# An antibody Fv against Lreu_0941, edit by edit

## The starting interface

The starting design was an antibody Fv modelled against the UPF0237 protein Lreu_0941 from Lactobacillaceae. It sat across a loop, the helix following it and the neighbouring strands.

Target sequence: MKAVVSVLGEDQVGIIAKVSALLAQKQINILDVSQTIMDGNFVMMMSVMIPENLDSYQLTNEFTELGKEIGVEINLRNAKIYDAMHNL

Starting design: VH: EVQLVQSGAEVKKPGESLKISCKGSGYDFELYEIAWVRQMPGKGLEWMGMIFPLGSFTRYSPSFQGQVTISADKSITTAYLQWSSLKASDTAMYYCARPGTIETDTIDYWGQGTLVTVSS VL: DIVMTQTPLSSPVTLGQPASISCRSSQSLLRSNGINYLSWLQQRPGQPPRLLIYKASNRYSGVPDRFSGSGAGTDFTLKISRVEAEDVGVYYCMQGLRYPLTFGGGTKVEIK

Backbone model:
């Protein structure tokens, strides 16, 4: 399943590495990464491929827990919602 | 086991170029940043900058911005620090370092160091 | 940049006696997640630095329990309860919260 991981928060050391470590642990392929600093805020978007054997509800909870632990907001969104809106 | 192995010592003259290397092994290289730290003779530690190999994102300390170039080659799991024109004041020990993940939240792996001597 | 101020610059100590090193940061290192992003490093003569303490008070794997870290916010302390000969070297505090990473000036621990 293709999805987008968004990461938003105050800029700090190691955000990319911490998010990437969870993705690697789950064997989730990173397809593309875009990252910028916007008014001192860290902004990152990752296009990912999630294995079909992973529970998306549980995975969303794990990203939310990681976000709380490192002090940023992490959201997992299904790429099909974006494609459907784009084709309207 | 995570290892950072640096290239050997260098003796150079002012004005020469130099590229030193740091090879990472025992981990997924592109998913961790590699930092470079300078230690001038008899002095403390200075963070120079870092590269995150996935996407080649770099950050530089203001003191080193424009003075050095940090790069990486993912295919050989190697990070680089390079000068286009060395100065005598570049004489120092240079370390590469990798921060750990969530547990430590800090630099927990260091290379052995590369001594660069720049003299006439 | 976060400025790290470390005292003393030199700490000559009799074997078996304690040593205490202070570190102050120009900004709080405590993030909203409750974590202080302060580390202590040891550099023995002729060696690269190594991690001793992370997140202000946690000993890194393989670090003897005679090393302890304390403090929060802007004020931090490293203590060595009983200095041994192998503890000779330079100790640095480091903040890991914001780029650029910054270090204290170092404290040389030596046997007198």
């Amino acid at each position: 399943m293709k999805a987008v991981v968004s990461v938003l928060g105050e800029d700090q050391v190691g955000i990319i590495a911490k998010v990437s470590a969870l993705l690697a642990q789950k064997q989730i392929n990173i397809l593309d990464v875009s990252q910028t600093i916007m008014d001192g805020n860290f902004v990152m978007m990752m296009s990912v491929m999630i294995p079909e054997n992973l529970d998306s509800y549980q995975l969303t909870n794990e990203f939310t827990e990681l976000g709380k632990e490192i002090g940023v907001e992490i959201n997992l969104r299904n790429a099909k919602i974006y494609d459907a809106m784009h084709n309207l | 086991e995570v290892q950072l192995v640096q290239s050997g010592a260098e003796v150079k003259k002012p004005g020469e170029s130099l590229k030193i290397s740091c090879k990472g092994s025992g981990y997924d290289f592109e998913l961790y940043e590699i930092a470079w730290v300078r230690q001038m003779p008899g002095k403390g530690l200075e963070w120079m900058g870092m590269i995150f190999p996935l996407g080649s994102f770099t950050r530089y300390s203001p003191s080193f911005q424009g003075q050095v170039t940090i790069s990486a080659d993912k295919s050989i799991t190697t990070a680089y620090l390079q000068w286009s024109s060395l100065k005598a004041s570049d004489t120092a020990m240079y370390y590469c370092a990798r921060p750990g993940t969530i547990e430590t939240d800090t630099i927990d792996y260091w290379g052995q160091g590369t001594l660069v001597t720049v003299s006439s | 940049d976060i400025v790290m101020t470390q005292t003393p610059l030199s700490s000559p100590v009799t074997l078996g006696q304690p040593a205490s090193i202070s570190c102050r940061s120009s900004q709080s290192l405590l993030r909203s997640n409750g974590i202080n992003y302060l580390s202590w490093l040891q550099q023995r003569p002729g060696q690269p630095p190594r991690l001793l303490i992370y997140k202000a008070s946690n000993r890194y794997s393989g670090v003897p329990d005679r090393f302890s870290g304390s403090g929060a916010g802007t004020d931090f302390t490293l203590k060595i309860s009983r200095v041994e000969a192998e503890d000779v070297g330079v100790y640095y505090c480091m903040q890991g919260l914001r780029y650029p990473l910054t270090f204290g000036g170092g404290t040389k621990v030596e046997i007198k």

Every structure and binding outcome here was computed, with no affinity measurement behind it. Binder residues carry H: for the heavy chain or L: for the light chain, and residues without a prefix belong to the target. Numbering is sequential along each chain and follows no antibody scheme.

The heavy chain's CDR-H2 covered a largely hydrophobic patch around Ile16, Ala17, Ile30 and Val33. H:Arg59 formed a salt bridge with Asp11, and H:Asp105 formed another with Lys18. The light chain held the stretch from Glu10 to Val13: L:Arg98 paired with Glu10, the backbone of L:Leu97 hydrogen-bonded to that of Val13, and L:Tyr99 and L:Leu101 lay against the same valine.

Each variant was made from the best design so far, called the parent, and compared with it.

## CDR-H2 and the patch around Ile16

The first variant combined H:phenylalanine 52 to leucine with H:phenylalanine 57 to histidine, and it was a better predicted binder. H:Leu52 covered Ile16 and Ala17 as the ring had done. H:His57 stayed on Ile16 but gave up Val33 and Gln35. Elsewhere, H:Leu31 reached Ala24, while H:Leu54 left Ile30 and Val33.

Smaller side chains may have let the loop settle more comfortably against the helix, although the contacts did not clearly explain the gain. Neither edit could be credited alone, and both were carried forward.

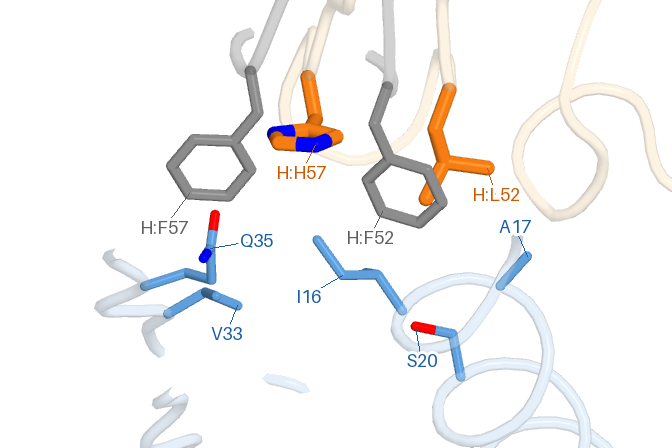
H:phenylalanine 52 to leucine and H:phenylalanine 57 to histidine, with old side chains gray, new ones orange, and target residues Ile16, Ala17, Ser20, Val33 and Gln35 blue. Only one of the repeated predictions is pictured each time, with dashes for its possible hydrogen bonds; the text counts only contacts that most of the models share.

## Around Val13 and Lys18

With H:proline 99 to glutamine, the variant came out far ahead in the prediction. The proline, at the base of CDR-H3, had made no lasting contact with the target, and the glutamine only grazed Val13. So faint a contact hardly accounted for so large a gain. Proline restricts the backbone and lacks an amide hydrogen, so its removal may have allowed a more suitable loop shape. This variant became the parent.

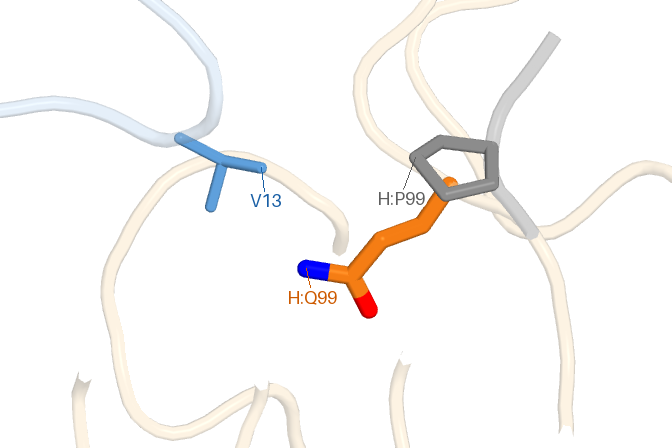
H:proline 99 to glutamine, beside the target's Val13.

Changing L:glycine 96 to asparagine was predicted to be neutral. Both residues merely brushed Val13. Nearby, H:Gln99 settled onto Val13 and L:Arg31 onto Gln12, while H:Ile102 lost Ile70. There seemed to be room for a side chain here but little for it to do, and the glycine stayed.

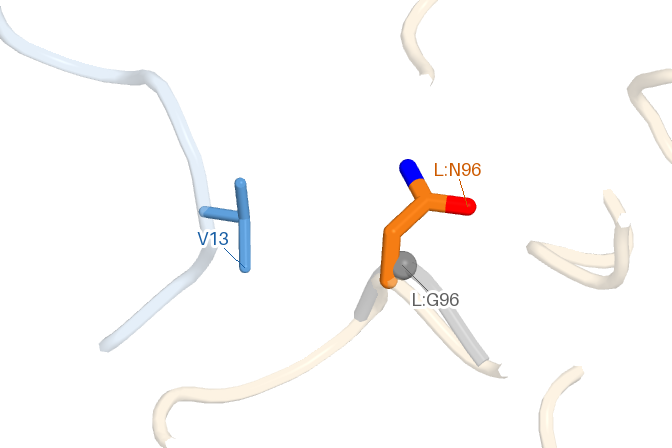
L:glycine 96 to asparagine, with the target's Val13.

Pairing H:threonine 101 to tryptophan with H:isoleucine 102 to leucine gave a poorer predicted binder. The threonine had only skimmed Lys18, whereas the tryptophan lay against Lys18 and Ala21. Next door, however, the isoleucine had rested on Lys18, Glu69 and Ile70, and the leucine held nothing consistently. The bulky indole may have displaced its neighbour, or leucine's different branching may have fitted less well. The pair could not separate these possibilities, and neither edit was kept.

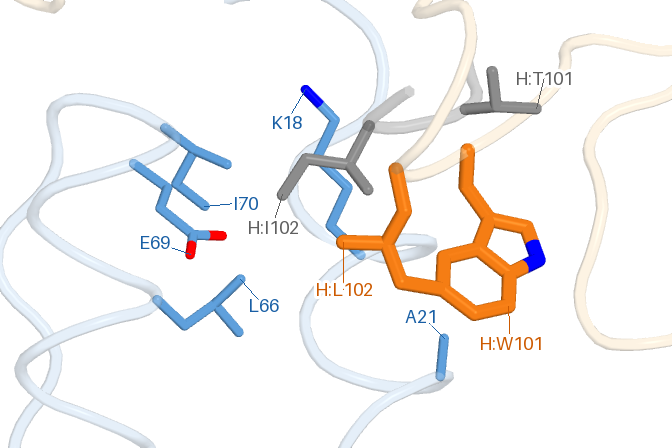
H:threonine 101 to tryptophan and H:isoleucine 102 to leucine, with the target's Lys18, Ala21, Leu66, Glu69 and Ile70.

The edit of L:tyrosine 37 to glycine left the prediction about level. The ring had made glancing contact with Gln12 and Ile70, which glycine did not maintain. L:Arg31 also lost its salt bridge to Glu10 and its hydrogen bond to the Gly71 backbone, and came near the like-charged Lys18. That all this carried no clear cost suggested that this part of CDR-L1 contributed little. The parent was retained.

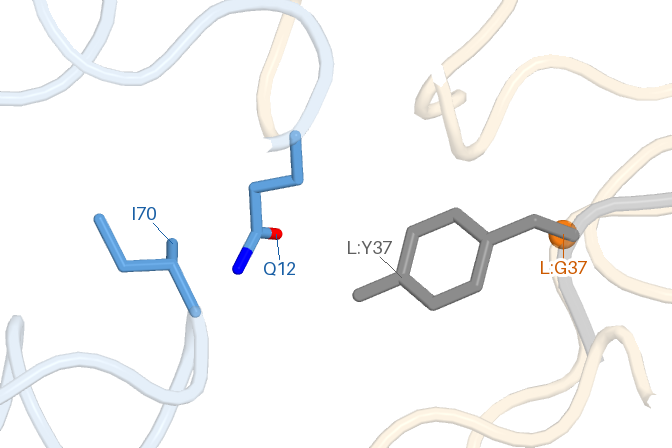
L:tyrosine 37 to glycine, near the target's Gln12 and Ile70.

The next variant joined H:arginine 59 to isoleucine with H:aspartate 105 to glutamine, and it came out far behind in the prediction. In the parent, these residues had formed salt bridges with Asp11 and Lys18, respectively. The variant could not be placed reliably on the target, so its contacts could not be read. Losing both charge pairs plausibly removed interactions that oriented the Fv, though each edit's share was unknown. Both were dropped.

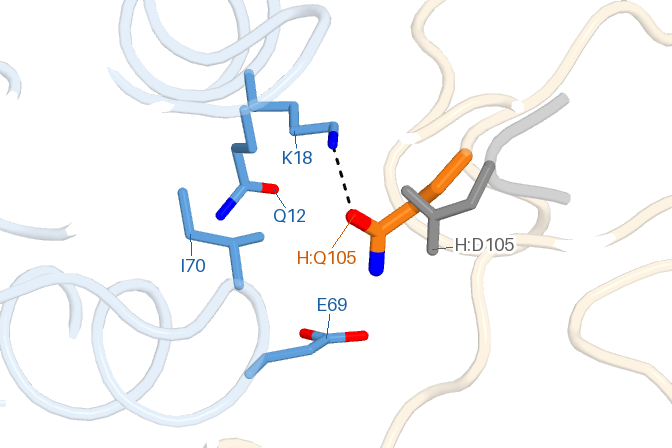
H:aspartate 105 to glutamine, with the target's Gln12, Lys18, Glu69 and Ile70.

Changing H:glutamine 99 to methionine made no clear difference to predicted binding. Methionine sat against Val13, where glutamine had only grazed it, yet the closer hydrophobic contact brought no advantage. This supported the inference that the earlier gain came mainly from removing proline. Glutamine remained.

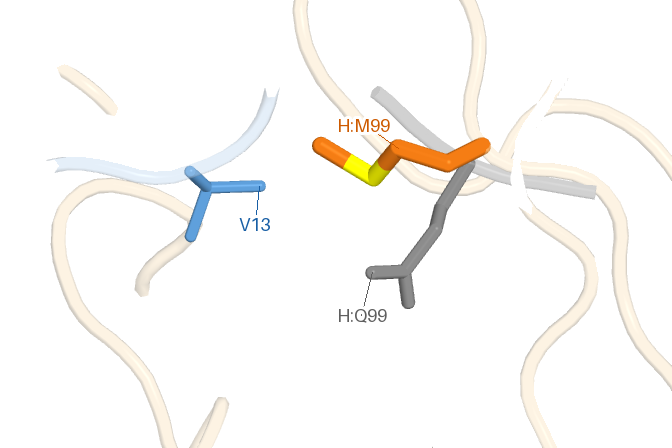
H:glutamine 99 to methionine, beside the target's Val13.

The variant carrying L:arginine 98 to lysine was an equally good predicted binder, or nearly so. Lysine preserved the salt bridge with Glu10 but lost arginine's hydrogen bond to the Asp11 backbone. That bond appeared dispensable, and the parent stood.

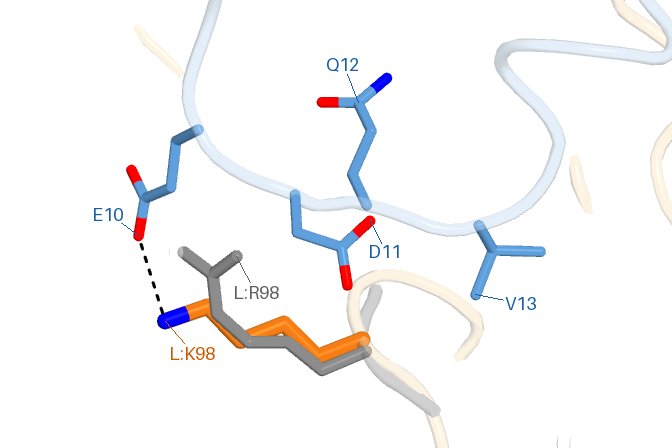
L:arginine 98 to lysine, along the target's Glu10, Asp11, Gln12 and Val13.

## From the Val33 strand to the Gln12 loop

The edit of H:glycine 55 to valine was predicted to be beneficial. Glycine had offered the target no stable contact, while valine rested against Val33. CDR-H3 shifted too: H:Thr101 met Gly14, and H:Ile102 moved onto Ala21, leaving Lys18, Glu69 and Ile70.

A compact hydrophobic side chain probably suited Val33, which had lost its CDR-H2 partners in the first variant, though the CDR-H3 shift may also have contributed. The valine was carried forward in the new parent.

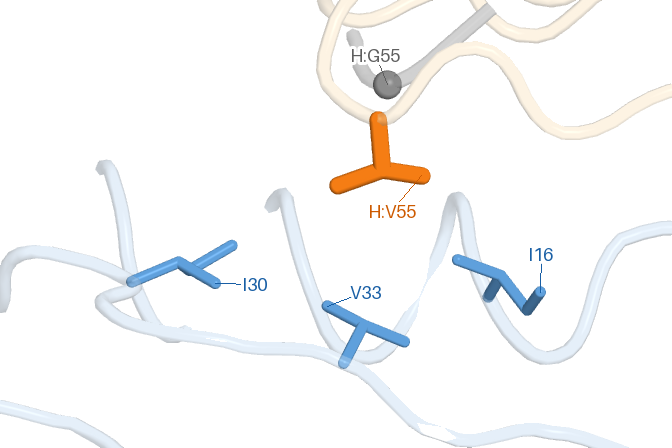
H:glycine 55 to valine, with the target's Ile16, Ile30 and Val33.

Together, L:arginine 31 to lysine and L:leucine 101 to phenylalanine were predicted to be deleterious. Lysine kept the hydrogen bond to Gln12 but lost the salt bridge to Glu10 and the hydrogen bond to the Ile70 backbone. Phenylalanine touched Val13, as leucine had. Lost polar contacts were the visible change, but a larger, rigid ring could also have crowded the space around Val13. This variant alone could not assign the cost, and it was set aside.

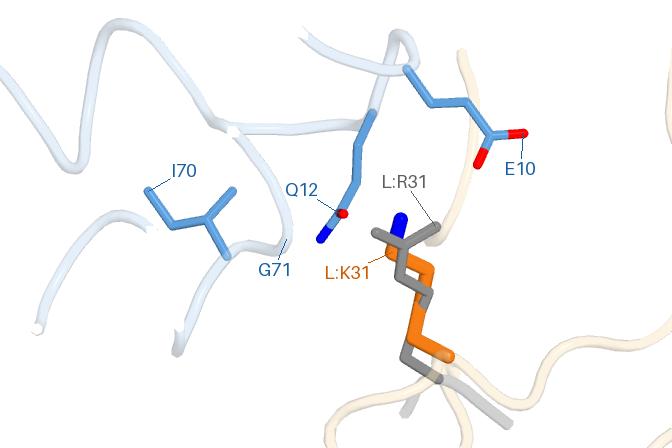
L:arginine 31 to lysine, among the target's Glu10, Gln12, Ile70 and Gly71.

Changing H:glutamate 33 to isoleucine produced a far poorer predicted binder. Glutamate had lightly touched Val13, Gly14 and Ala17, and isoleucine pressed against Ala17 alone. H:Val55 gained Ile30 and H:His57 gained Gln35, while H:Thr101 lost Gly14 and H:Ile102 lost Ala21.

These exchanges did not readily explain the size of the drop. The carboxylate may have suited the start of the target helix, where backbone amides often lack partners, or helped to support CDR-H3. Glutamate was kept.

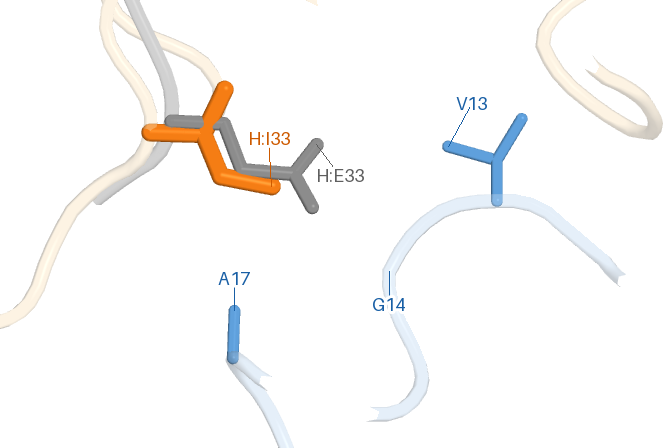
H:glutamate 33 to isoleucine, facing the target's Val13, Gly14 and Ala17.

A variant with H:leucine 52 to phenylalanine and L:arginine 98 to glutamine came out about even in the prediction. The restored ring kept Ile16 and Ala17 and added Ser20. Glutamine gave up arginine's contacts with Glu10 and Asp11 and only skimmed Gln12 and Val13. Meanwhile L:Arg31 gained packing against Gln12, L:Leu97 lost it, and H:Thr101 left Gly14.

Either both positions were tolerant or opposing effects cancelled. Neither edit was adopted.

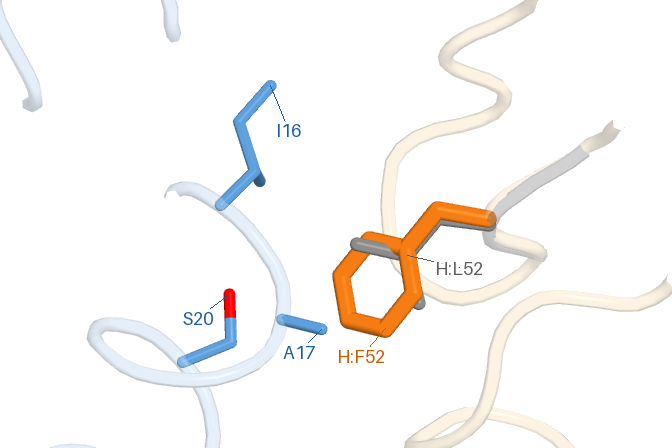
H:leucine 52 to phenylalanine, with the target's Ile16, Ala17 and Ser20.

## Polar contacts from Glu10 to Val13

The edit of L:leucine 97 to threonine was predicted to be neutral. Leucine's packing against Gln12 disappeared, but the backbone hydrogen bond with Val13 survived, and H:Thr101 traded Gly14 for Lys18. A bond between backbones needs no particular side chain, which probably explained the tolerance. Leucine stayed.

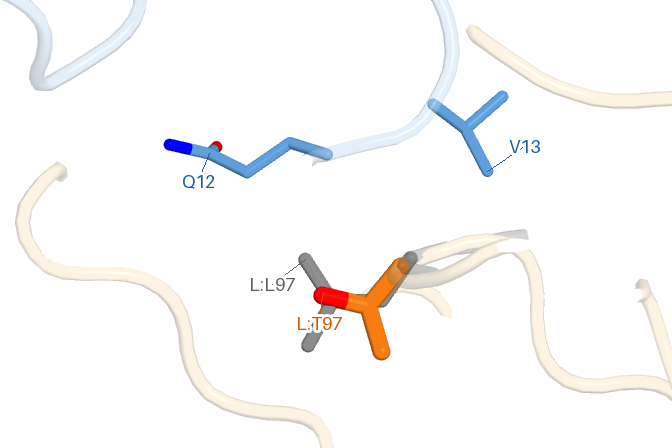
L:leucine 97 to threonine, beside the target's Gln12 and Val13.

With L:arginine 31 to serine, predicted binding was essentially unchanged. Serine maintained none of arginine's bonds to Glu10, Gln12 or the Ile70 backbone, although L:Asn33 gained packing against Glu69. Polar contacts must compete with water, and these may have offered little net benefit. The parent was kept, and suspicion for the earlier paired loss shifted toward L:Phe101, which was never tested alone.

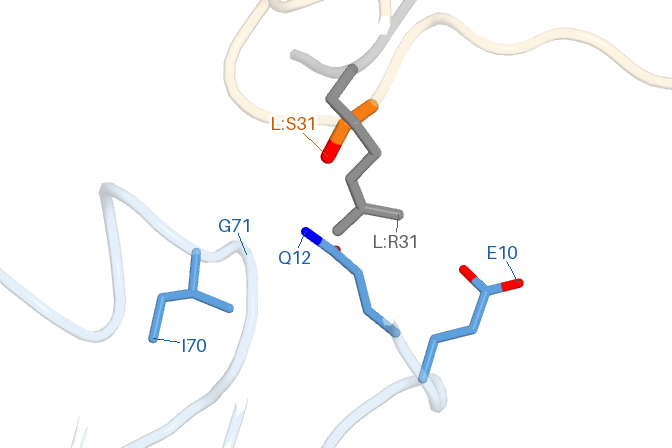
L:arginine 31 to serine, with the target's Glu10, Gln12, Ile70 and Gly71.

The variant with H:arginine 59 to tyrosine came out behind in the prediction. The salt bridge to Asp11 was gone, and tyrosine found no lasting partner. H:Thr101 gained Lys18, while L:Leu97 lost Gln12. This single edit suggested that a positive charge facing Asp11 mattered, in keeping with the larger loss when H:Arg59 and H:Asp105 were replaced together. Arginine was retained.

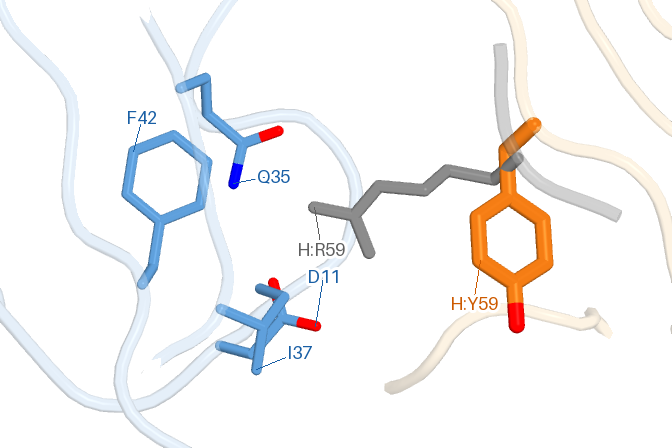
H:arginine 59 to tyrosine, near the target's Asp11, Gln35, Ile37 and Phe42.

Changing L:arginine 31 to threonine gave a comparable predicted binder. Like serine, threonine lost the bonds to Glu10, Gln12 and Ile70, and this time no new contact appeared elsewhere. That strengthened the inference that this well-connected arginine was dispensable. The edit was not carried forward.

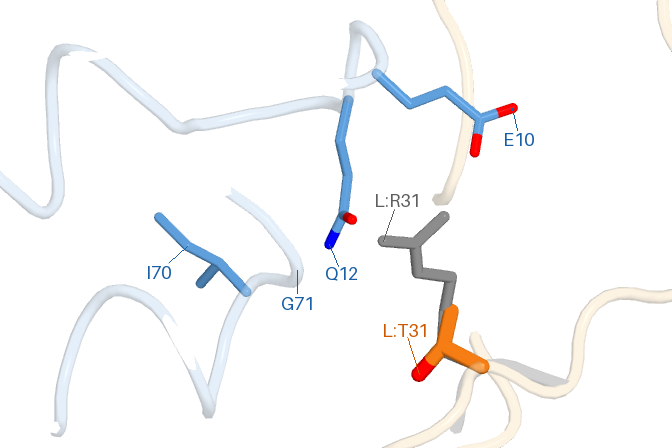
L:arginine 31 to threonine, with the target's Glu10, Gln12, Ile70 and Gly71.

## The interface as a whole

The best design overall was this Fv: VH: EVQLVQSGAEVKKPGESLKISCKGSGYDFELYEIAWVRQMPGKGLEWMGMILPLVSHTRYSPSFQGQVTISADKSITTAYLQWSSLKASDTAMYYCARQGTIETDTIDYWGQGTLVTVSS VL: DIVMTQTPLSSPVTLGQPASISCRSSQSLLRSNGINYLSWLQQRPGQPPRLLIYKASNRYSGVPDRFSGSGAGTDFTLKISRVEAEDVGVYYCMQGLRYPLTFGGGTKVEIK

It carried H:Leu52, H:Val55, H:His57 and H:Gln99, with the light chain unchanged. It was a far better predicted binder than the start, and its interface was modelled with confidence.

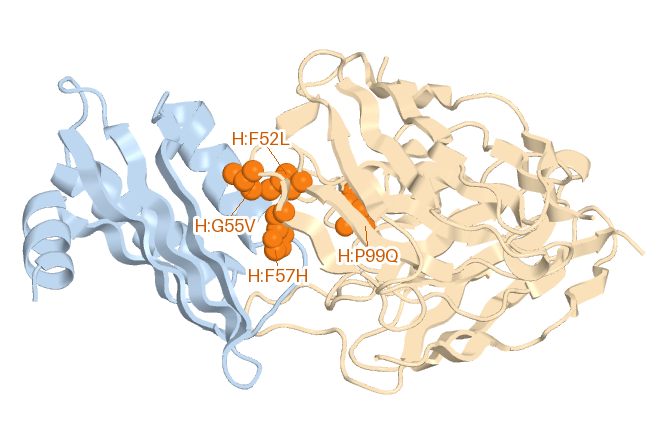
The whole final complex, with the target pale blue, the binder pale orange and the side chains that differ from the start as orange spheres.

The predictions favored a binder that covered the hydrophobic patch with modestly sized side chains: valine at H:55 against Val33, and the pairing of H:Leu52 and H:His57 over Ile16, although phenylalanine at H:52 was tolerated in one combination. They favored arginine at H:59 opposite Asp11, glutamate at H:33 near the start of the helix, and glutamine or methionine over proline at H:99. Aspartate at H:105 opposite Lys18, threonine and isoleucine at H:101 and H:102, and leucine at L:101 against Val13 also looked worth keeping, on the evidence of paired edits only.

The light chain held Val13 through packing and a backbone hydrogen bond, while tolerating other side chains at L:31, L:37, L:96, L:97 and L:98. What the predictions argued against was removing the heavy chain's charges at H:33 and H:59, keeping proline at the base of CDR-H3 and, less certainly, placing large aromatic rings at H:101 or L:101.